Designing a minibinder against a NifU N-terminal domain protein

The target is an Acidobacteriota protein containing a NifU N-terminal domain, a fold associated with iron-sulfur cluster assembly. Its binding site spans a helix near the N-terminus, several strand residues and the neighboring cysteine-bearing loops.

Target sequence: MPYSARFKDHLANPRNAGELLDANAVAEETNPVCGDRLRLMLRVLDGRIEAARFLAYGCAPTIACGSVLAEMIEGMKVEEAAQITRQEIVRTLDGLPSRKQHAAALAIETLRAALNVMNENE

Starting binder, 63 residues: RPDFASIRFTPEEVDEWLDADERLARGEDIDPSRYPVLRRLARPSGDPEGFYRVYAASVRAAQ

This is the structural model for those sequences.
Amino acid sequence: MPYSARFKDHLANPRNAGELLDANAVAEETNPVCGDRLRLMLRVLDGRIEAARFLAYGCAPTIACGSVLAEMIEGMKVEEAAQITRQEIVRTLDGLPSRKQHAAALAIETLRAALNVMNENE
Amino acid sequence: RPDFASIRFTPEEVDEWLDADERLARGEDIDPSRYPVLRRLARPSGDPEGFYRVYAASVRAAQ
């Protein structure tokens, strides 16, 4: 079973987990096949993600991918965050089994939805 | 609303969780009593047997 040490650490100790009460860009996506859910909450100021938090319910890879994503995007400019790929999440975890790639896809879908909410509110 | 991201797990619990997930993903049956970590995940539901069945189906469907 090829889960990396980085994956296991993110699963055991998720970064940036929890509510963000002053979020101004929030999205939640669900994988309709398995029911995994990811909620991403951002505070965006002057085109930069000042804070990023997440909540997750589902399989272990969904938690690990949410943790990587939230840590990666905090402090980024929105334009840079919009360019993050699923493959960058997988690379940060030192790989992810092929049947678990849906978790990285869900993370990217949720990020794009949250950034799109910001555009619609502007 | 349930949230697993706020729970902290020991390295042993992580290994246990991933073993259960991989066995379920391969279509194996597991005995949930041999996987105490799943009981921790089930606790907010108040229905551990129902939780295990839904969880197993979810893992299998995510392939």
């Amino acid at each position: 079973m090829p889960y990396s040490a980085r994956f296991k650490d993110h699963l055991a100790n998720p970064r940036n987990a929890g509510e963000l009460l002053d979020a101004n860009a929030v999205a939640e996506e669900t994988n309709p096949v398995c029911g995994d859910r990811l909620r991403l909450m951002l505070r965006v100021l002057d085109g930069r993600i000042e804070a990023a938090r997440f909540l997750a319910y589902g399989c272990a890879p969904t938690i690990a991918c949410g943790s990587v994503l939230a840590e990666m995007i905090e402090g980024m400019k929105v334009e840079e965050a919009a360019q993050i790929t699923r493959q960058e999440i997988v690379r940060t975890l030192d790989g992810l089994p092929s049947r678990k790639q849906h978790a990285a896809a869900l993370a990217i879908e949720t990020l794009r939805a949250a950034l799109n909410v910001m555009n619609e509110n502007e | 609303r349930p949230d697993f991201a706020s729970i902290r797990f020991t390295p042993e619990e992580v290994d246990e969780w991933l073993d259960a997930d991989e066995r379920l993903a391969r279509g194996e049956d597991i005995d949930p009593s041999r996987y105490p970590v799943l009981r921790r995940l089930a606790r907010p539901s108040g229905d551990p047997e129902g939780f295990y069945r839904v969880y197993a189906a979810s893992v299998r469907a995510a392939q």

Every structure and binding outcome here is computed, and none is measured. All substitutions are in the binder, and each step builds on the best design so far.

Step 1. A5L, D21N and Y55L are made together. Binder Ala5 rests against target Phe54, while binder Asp21 and Tyr55 graze the target around Cys59 and Ala60. After these substitutions, the binder is predicted to bind far more loosely, and they are dropped. The variant has no reliable placement on the target. Leucine may be too bulky for the space alanine occupies, but the three effects cannot be separated.

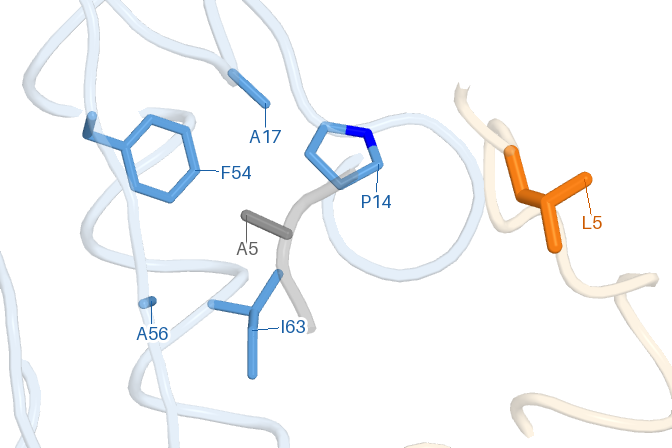
A5L, with the variant laid onto the earlier pose, showing the old side chain in gray, the new one in orange and target Pro14, Ala17, Phe54, Ala56 and Ile63 in blue. Only one of the repeated predictions is pictured each time, with dashes for its possible hydrogen bonds; some don't hold up in repeat predictions, and the text doesn't count them.

Step 2. P2F, L18F and E22Y introduce aromatic rings. Binder Pro2 lies against target Tyr57, and binder Leu18 sits among target Tyr3, Phe7, Lys8 and Leu11. Binder Glu22 hydrogen-bonds to target Tyr3 and forms a salt bridge with target Arg99. With the rings in place, the binder is predicted to fall far short of the best design so far, and they are discarded. No dependable pose emerges. Crowding and loss of the charge pair are both plausible causes.

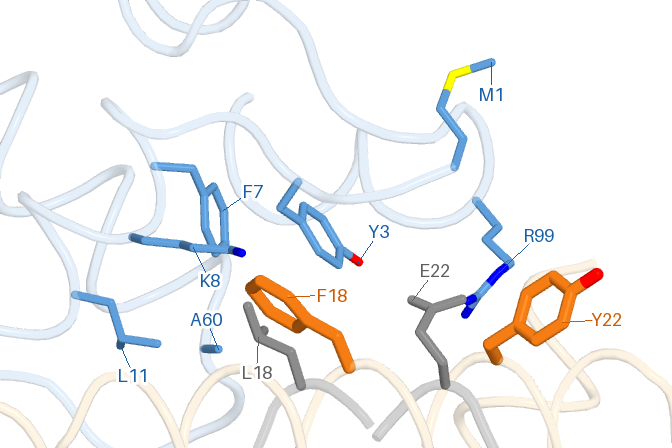
L18F and E22Y, with target residues including Tyr3, Phe7, Lys8, Leu11 and Arg99.

Step 3. F4E changes the binder's N-terminal loop, where Phe4 makes a backbone hydrogen bond with target Ala56 and nestles against target Tyr57, Gly58 and Ile63. One would expect this variant to bind much more weakly than the best design so far, so phenylalanine stays. The variant cannot be placed with confidence. This largely nonpolar patch probably needs a hydrophobic partner and offers little to compensate for burying a carboxylate.

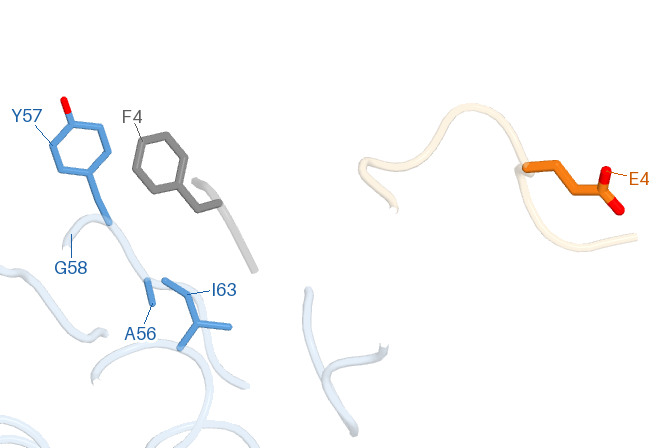
F4E, with the variant laid onto the earlier pose beside target Ala56, Tyr57, Gly58 and Ile63.

Step 4. R8P replaces a binder loop arginine that lightly touches target Ala12, Asn13 and Pro14. Upon this substitution, the complex is predicted to form less readily, and arginine is retained. The proline only brushes target Ala12, and binder Ala61 loses its contact with target Cys34. Proline's short reach and restricted backbone may suit this loop poorly.

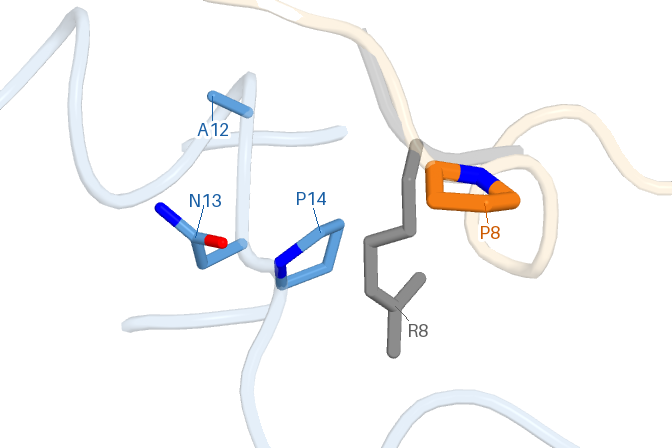
R8P beside target Ala12, Asn13 and Pro14.

Step 5. D21E lengthens an acidic side chain in the binder's first helix, where Asp21 only just reaches target Cys59 and Ala60. When D21E is modeled, the complex is stabilized, and the variant becomes the best design so far. Binder Glu21 packs against both residues and hydrogen-bonds to the backbone of target Ala60. Since the charge is unchanged, the gain likely comes from the reach of the extra methylene.

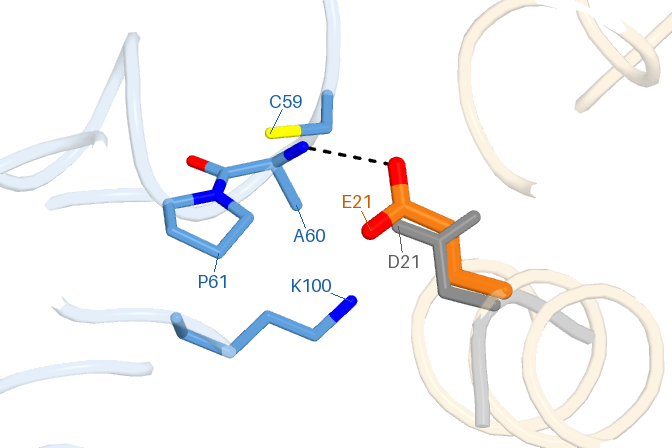
D21E beside target Cys59, Ala60, Pro61 and Lys100.

Step 6. W17Y, Y35N and S58A are combined. Binder Trp17 covers target Leu11 and Ala60, binder Tyr35 has no lasting target contact, and binder Ser58 hydrogen-bonds to the backbone of target Cys34. For this set, binding is expected to fall sharply, and it is not kept. Binder Tyr17 retains tryptophan's partners and binder Ala58 rests on target Cys34, but binder Ala61 leaves target Val33. The smaller ring may bury less surface, or losing binder Tyr35 may disturb the fold; neither effect is isolated.

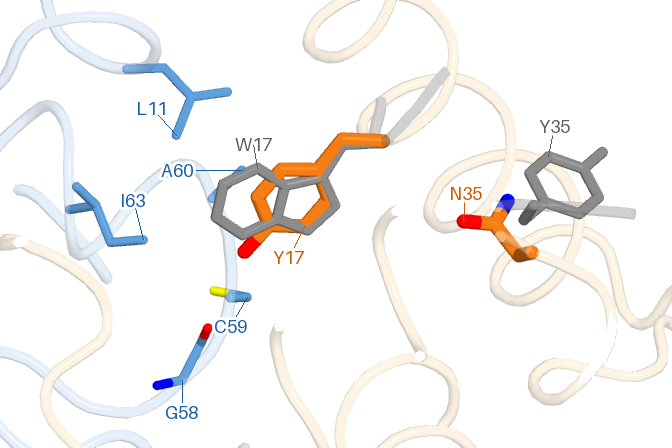
W17Y and Y35N, with target Leu11, Gly58, Cys59, Ala60 and Ile63.

Step 7. I7L and V54D now accompany S58A. Binder Ile7 skims target Ala12 and Pro14. In the binder's third helix, Val54 has no steady partner and Ser58 bonds to the backbone of target Cys34. After these substitutions, the binder is predicted to bind more tightly, and all three are carried forward. Binder Leu7 and Asp54 add no contacts, while binder Ala58 trades the hydrogen bond for packing against target Cys34. A methyl group may suit that sulfur-containing side chain, though the credit belongs to the set. The result suggests that the loss in step 6 involves W17Y or Y35N.

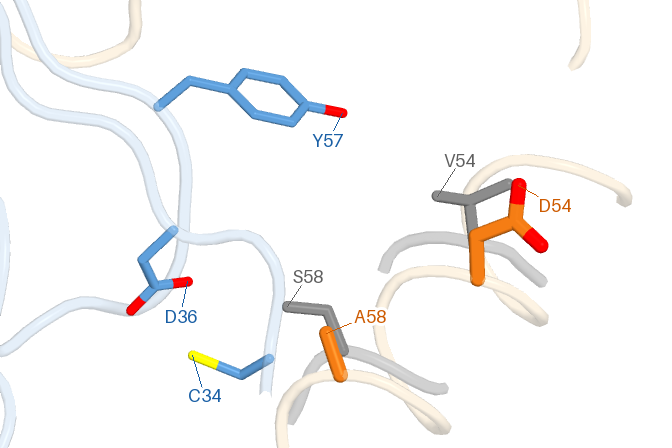
S58A and V54D, with target Cys34, Asp36 and Tyr57.

Step 8. A5P, V14L and E16A come next. Binder Ala5 contacts target Phe54 and Leu55, binder Val14 fits against target Lys8, Leu11 and Ala12, and binder Glu16 has no regular partner. With these in place, the binder is predicted to underperform the best design so far by a wide margin, and they are dropped. Its position on the target becomes uncertain. Proline could distort the loop, or leucine could overfill the space between the helices.

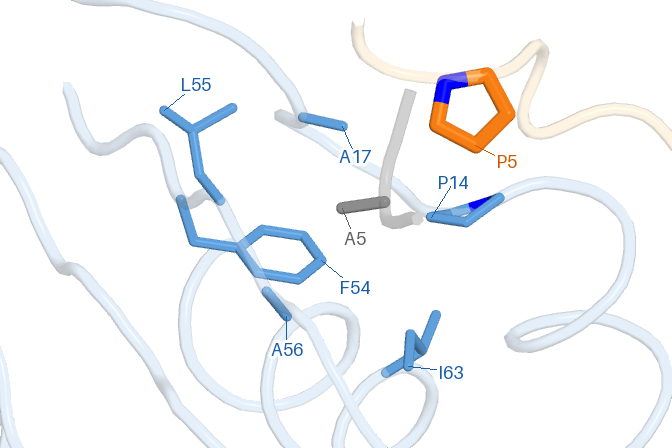
A5P, with the variant laid onto the earlier pose near target residues including Phe54, Leu55 and Ala56.

Step 9. F4S, R8P and Q63I alter loop positions. Binder Phe4 engages target Ala56, Tyr57, Gly58 and Ile63. Binder Arg8 now lies along target Asn13 and Pro14, bonding to the latter's backbone, and binder Gln63 grazes target Arg99 and Lys100. One would expect this variant to bind far more weakly, and it is set aside. Binder Ser4 holds no steady contact, and the other new residues touch only faintly. The binder's first three residues lose interactions with target Glu28, Arg37 and Leu55, although binder Trp17 gains target Ile63 and binder Glu21 pairs with target Lys100. The N-terminal loop appears to loosen, consistent with steps 3 and 4.

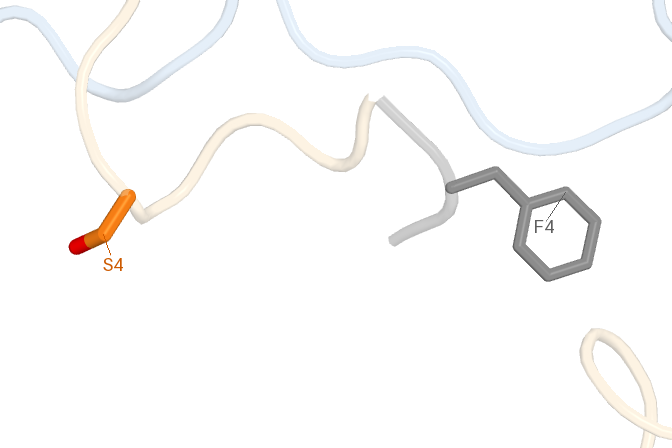
F4S, with the old binder laid onto the new pose and no target residue close enough to draw.

Step 10. P2Y replaces binder Pro2, which leans on target Tyr57 and hydrogen-bonds through its backbone to target Arg37. Upon P2Y, the complex is predicted to form less readily, so proline stays. The tyrosine still meets target Tyr57, but the hydrogen bond is gone. So are the salt bridge from binder Arg1 to target Glu28 and the contact of binder Ala5 with target Leu55. Proline's compact, rigid ring probably helps position its neighbors.

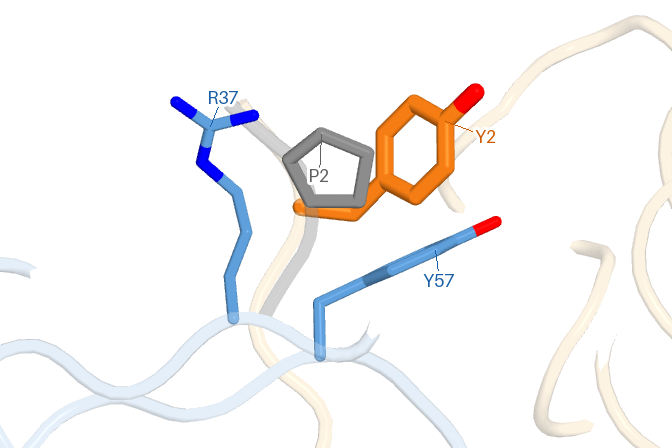
P2Y beside target Arg37 and Tyr57.

Step 11. D19E lengthens binder Asp19, a first-helix residue with no persistent target contact. When it is modeled, the complex is essentially unaffected, and the substitution is not adopted. The glutamate finds no partner either, which suggests that extra reach helps only where there is something to meet.

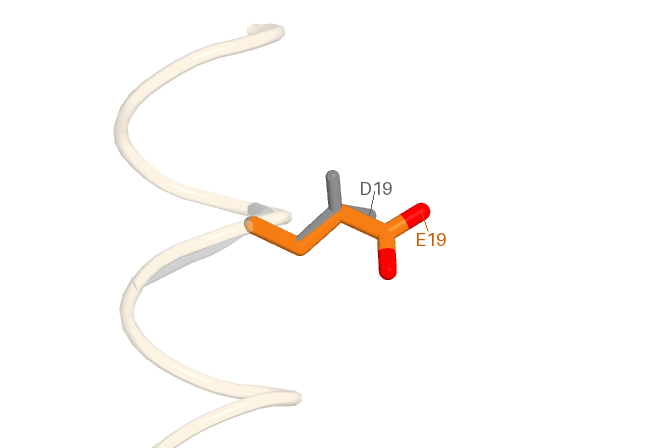
D19E, with no target residue near enough to draw.

Step 12. P2F, S6G and E21D are made together. Binder Pro2 contacts target Arg37 and Tyr57, binder Ser6 brushes target Ala17, Gly18 and Leu55, and binder Glu21 engages target Cys59 and Ala60. For this combination, binding is expected to fall steeply, and it is rejected. Binder Phe2 spreads over target Glu28, Arg37, Leu55 and Ala56, apparently displacing binder Arg1 and Asp3, which lose contacts there. Binder Gly6 has no steady partner, binder Asp21 pairs with target Lys100 instead, and binder Trp17 gains target Ile63. Steps 5 and 10 suggest that shortening the acid and removing the proline both contribute.

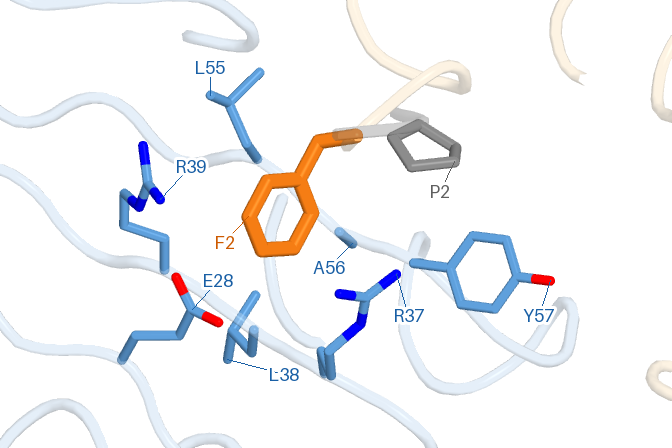
P2F among target residues including Glu28, Arg37, Leu55, Ala56 and Tyr57.

Step 13. E16L puts a hydrophobic side chain in place of binder Glu16, which makes no sustained target contact. After E16L, the binder is predicted to bind about as before, and glutamate is retained. The leucine also stays clear of the target, so it presumably buries no extra surface there.

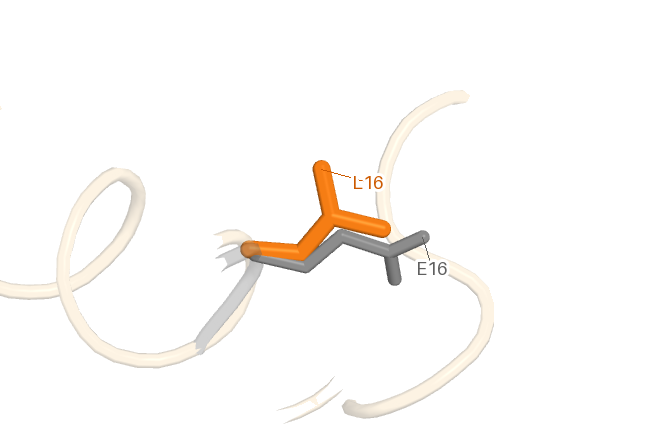
E16L, with no target residue within drawing range.

Step 14. R40K and P44A change the binder's second helix, and V59L its third. Binder Arg40 and Pro44 lack steady target contacts, while binder Val59 just reaches target Lys100. With these in place, the binder is predicted to outperform the best design so far, and all three are carried forward. Binder Leu59 lightly touches target Cys59 as well as Lys100, and the other two remain out of contact. These small contact changes do not explain the gain.

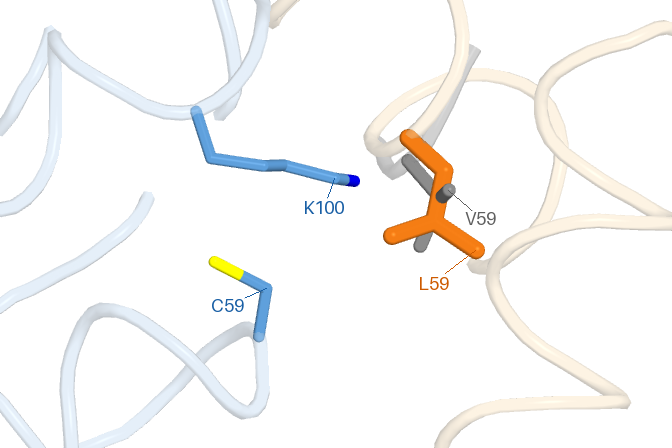
V59L beside target Cys59 and Lys100.

Step 15. R1E, L18N and A62S are combined. Binder Arg1 pairs with target Glu28 and lies against the like-charged target Arg37. Binder Leu18 sits among target Tyr3, Phe7, Lys8 and Leu11, and binder Ala62 meets target Cys34. One would expect this variant to bind much more weakly, and it is discarded. Binder Glu1 loses the salt bridge, while binder Ser62 keeps its contact. Binder Asn18 retains only target Tyr3 and adds a hydrogen bond to the backbone of target Met1. Binder Ala5 and Arg8 lose contacts as binder Phe9 and Pro11 gain others. Charge reversal and lost hydrophobic packing are both likely contributors.

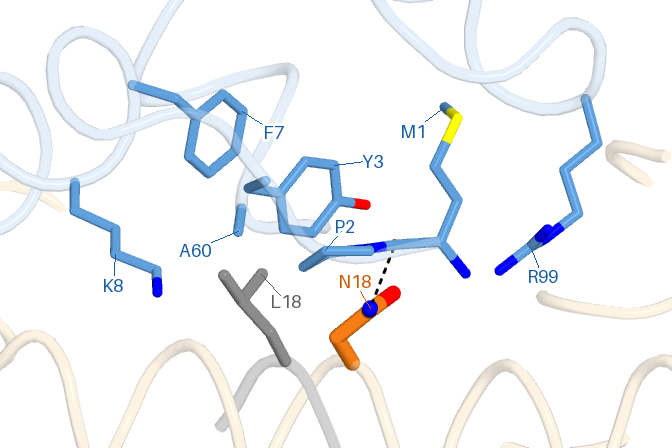
L18N with target residues including Met1, Tyr3, Phe7 and Lys8.

Step 16. E12D, E16L and D19E replace acidic residues in the binder's first helix, none in steady contact with the target. Upon these substitutions, the complex is predicted to form about as readily, and the best design so far stands. The new side chains gain no partners, which fits a tolerant surface outside the interface.

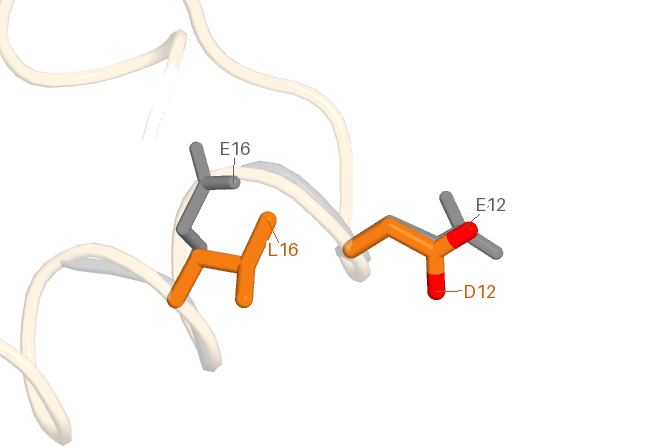
E12D and E16L, with no target residue close enough to show.

Step 17. P2M, F4I and Q63W alter both ends of the binder. Its Pro2 contacts target Arg37 and Tyr57, its Phe4 engages target Ala56, Tyr57 and Ile63, and its Gln63 rests on target Arg99. When the set is modeled, the complex is strongly destabilized, and none is kept. Binder Ile4 and Trp63 preserve their predecessors' contacts, but binder Met2 only grazes proline's former partners. Binder Arg1 leaves target Arg37 and binder Asp3 loses its hydrogen bond to target Ala56, while binder Trp17 and Phe51 gain packing. Losing proline may again unsettle the loop, though the other substitutions could contribute.

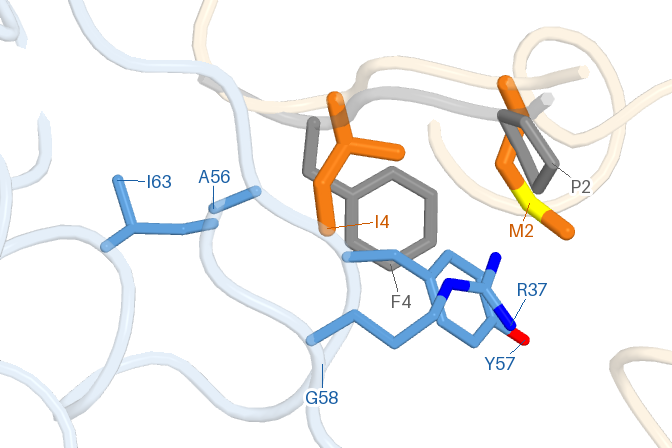
P2M and F4I beside target Arg37, Ala56, Tyr57, Gly58 and Ile63.

Step 18. D19E is tried alone on the updated design, where binder Asp19 still has no steady partner. For D19E, binding is expected to hold roughly level, and aspartate stays. The glutamate remains out of contact. A hydrogen bond appears between the backbone of binder Ala62 and target His102, without evident benefit.

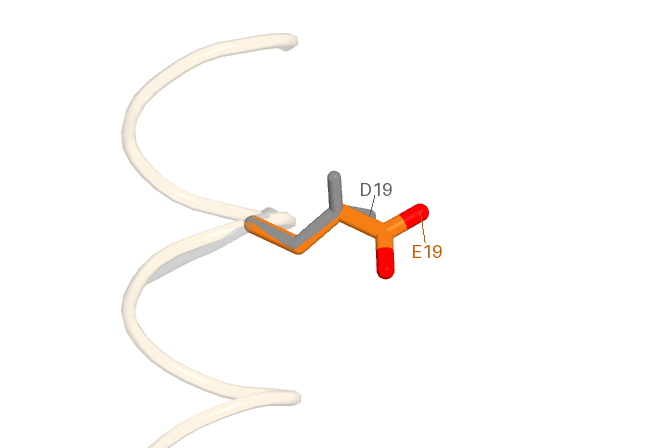
D19E, with no target residue close enough to appear.

Step 19. D15N, L18V and E21L change the contacting face of the binder's first helix. Its Asp15 forms a salt bridge with target Lys8, its Leu18 meets target Tyr3, Phe7, Lys8 and Leu11, and its Glu21 engages target Cys59 and Ala60. After these substitutions, the binder is predicted to bind far more loosely, and they are dropped. Binder Asn15 only hydrogen-bonds to target Lys8, binder Val18 loses target Phe7 and Leu11, and binder Leu21 shifts to target Tyr3. Binder Trp17 gains contacts, but binder Phe4 and Arg8 lose some. Lost charge pairing, reduced packing and the missing backbone hydrogen bond may all matter.

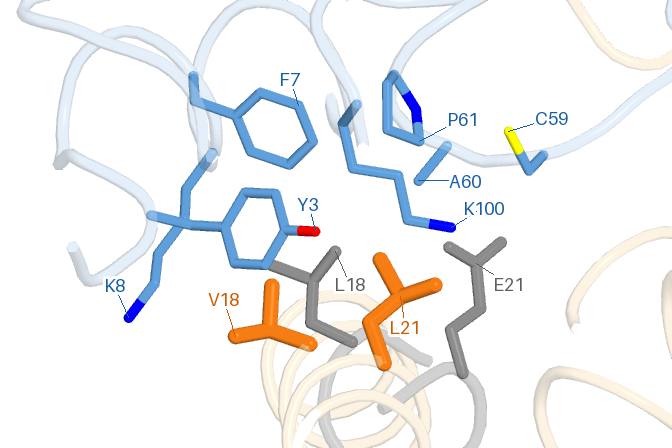
L18V and E21L with target residues including Tyr3, Phe7, Lys8, Cys59 and Ala60.

The best design overall comes from step 14. It carries I7L, D21E, R40K, P44A, V54D, S58A and V59L, and is predicted to bind far better than the starting binder, with a confidently modeled interface.

Final sequence: RPDFASLRFTPEEVDEWLDAEERLARGEDIDPSRYPVLRKLARASGDPEGFYRDYAAALRAAQ

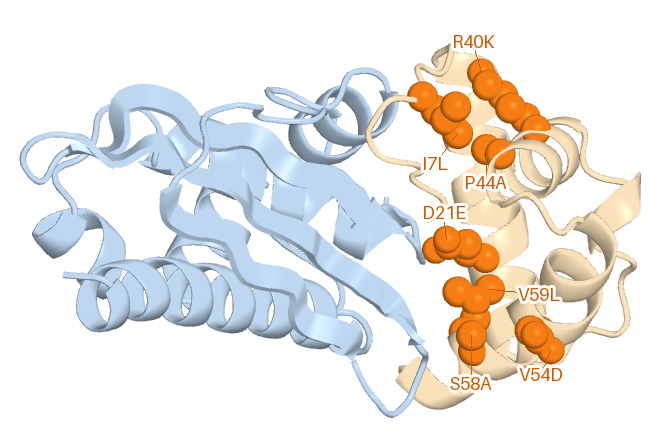
The whole final complex, with the target in pale blue, the binder in pale orange and side chains that differ from the start as orange spheres.

The predictions favor a binder whose N-terminal loop lies closely along the target's strands. Single substitutions support a hydrophobic residue, here phenylalanine, at binder position 4 against target Tyr57 and Ile63, and proline at position 2 against target Tyr57. They also favor arginine over proline at position 8, beside target Asn13 and Pro14. Evidence for a positive residue at binder position 1 opposite target Glu28, and for alanine at position 5, comes only from combined substitutions.

In the binder's first helix, the clearest preference is glutamate at position 21, long enough to reach the backbone of target Ala60. Binder Val14, Trp17 and Leu18 cover the surface around target Leu11, flanked by binder Asp15 and Glu22, which pair with target Lys8 and Arg99. These five are varied only in combinations, all predicted to bind much more weakly. In the third helix, the favored design places alanines at binder positions 58, 61 and 62 against target Val33 and Cys34. Binder positions 12, 16 and 19 tolerate the changes tried but gain nothing.

The predictions argue against polar residues at binder position 4, larger residues at position 2, new prolines in the N-terminal loop and, less certainly, altering the size or polarity of the first helix's hydrophobic contacts. They favor keeping that close fit while giving polar side chains enough length to reach their partners.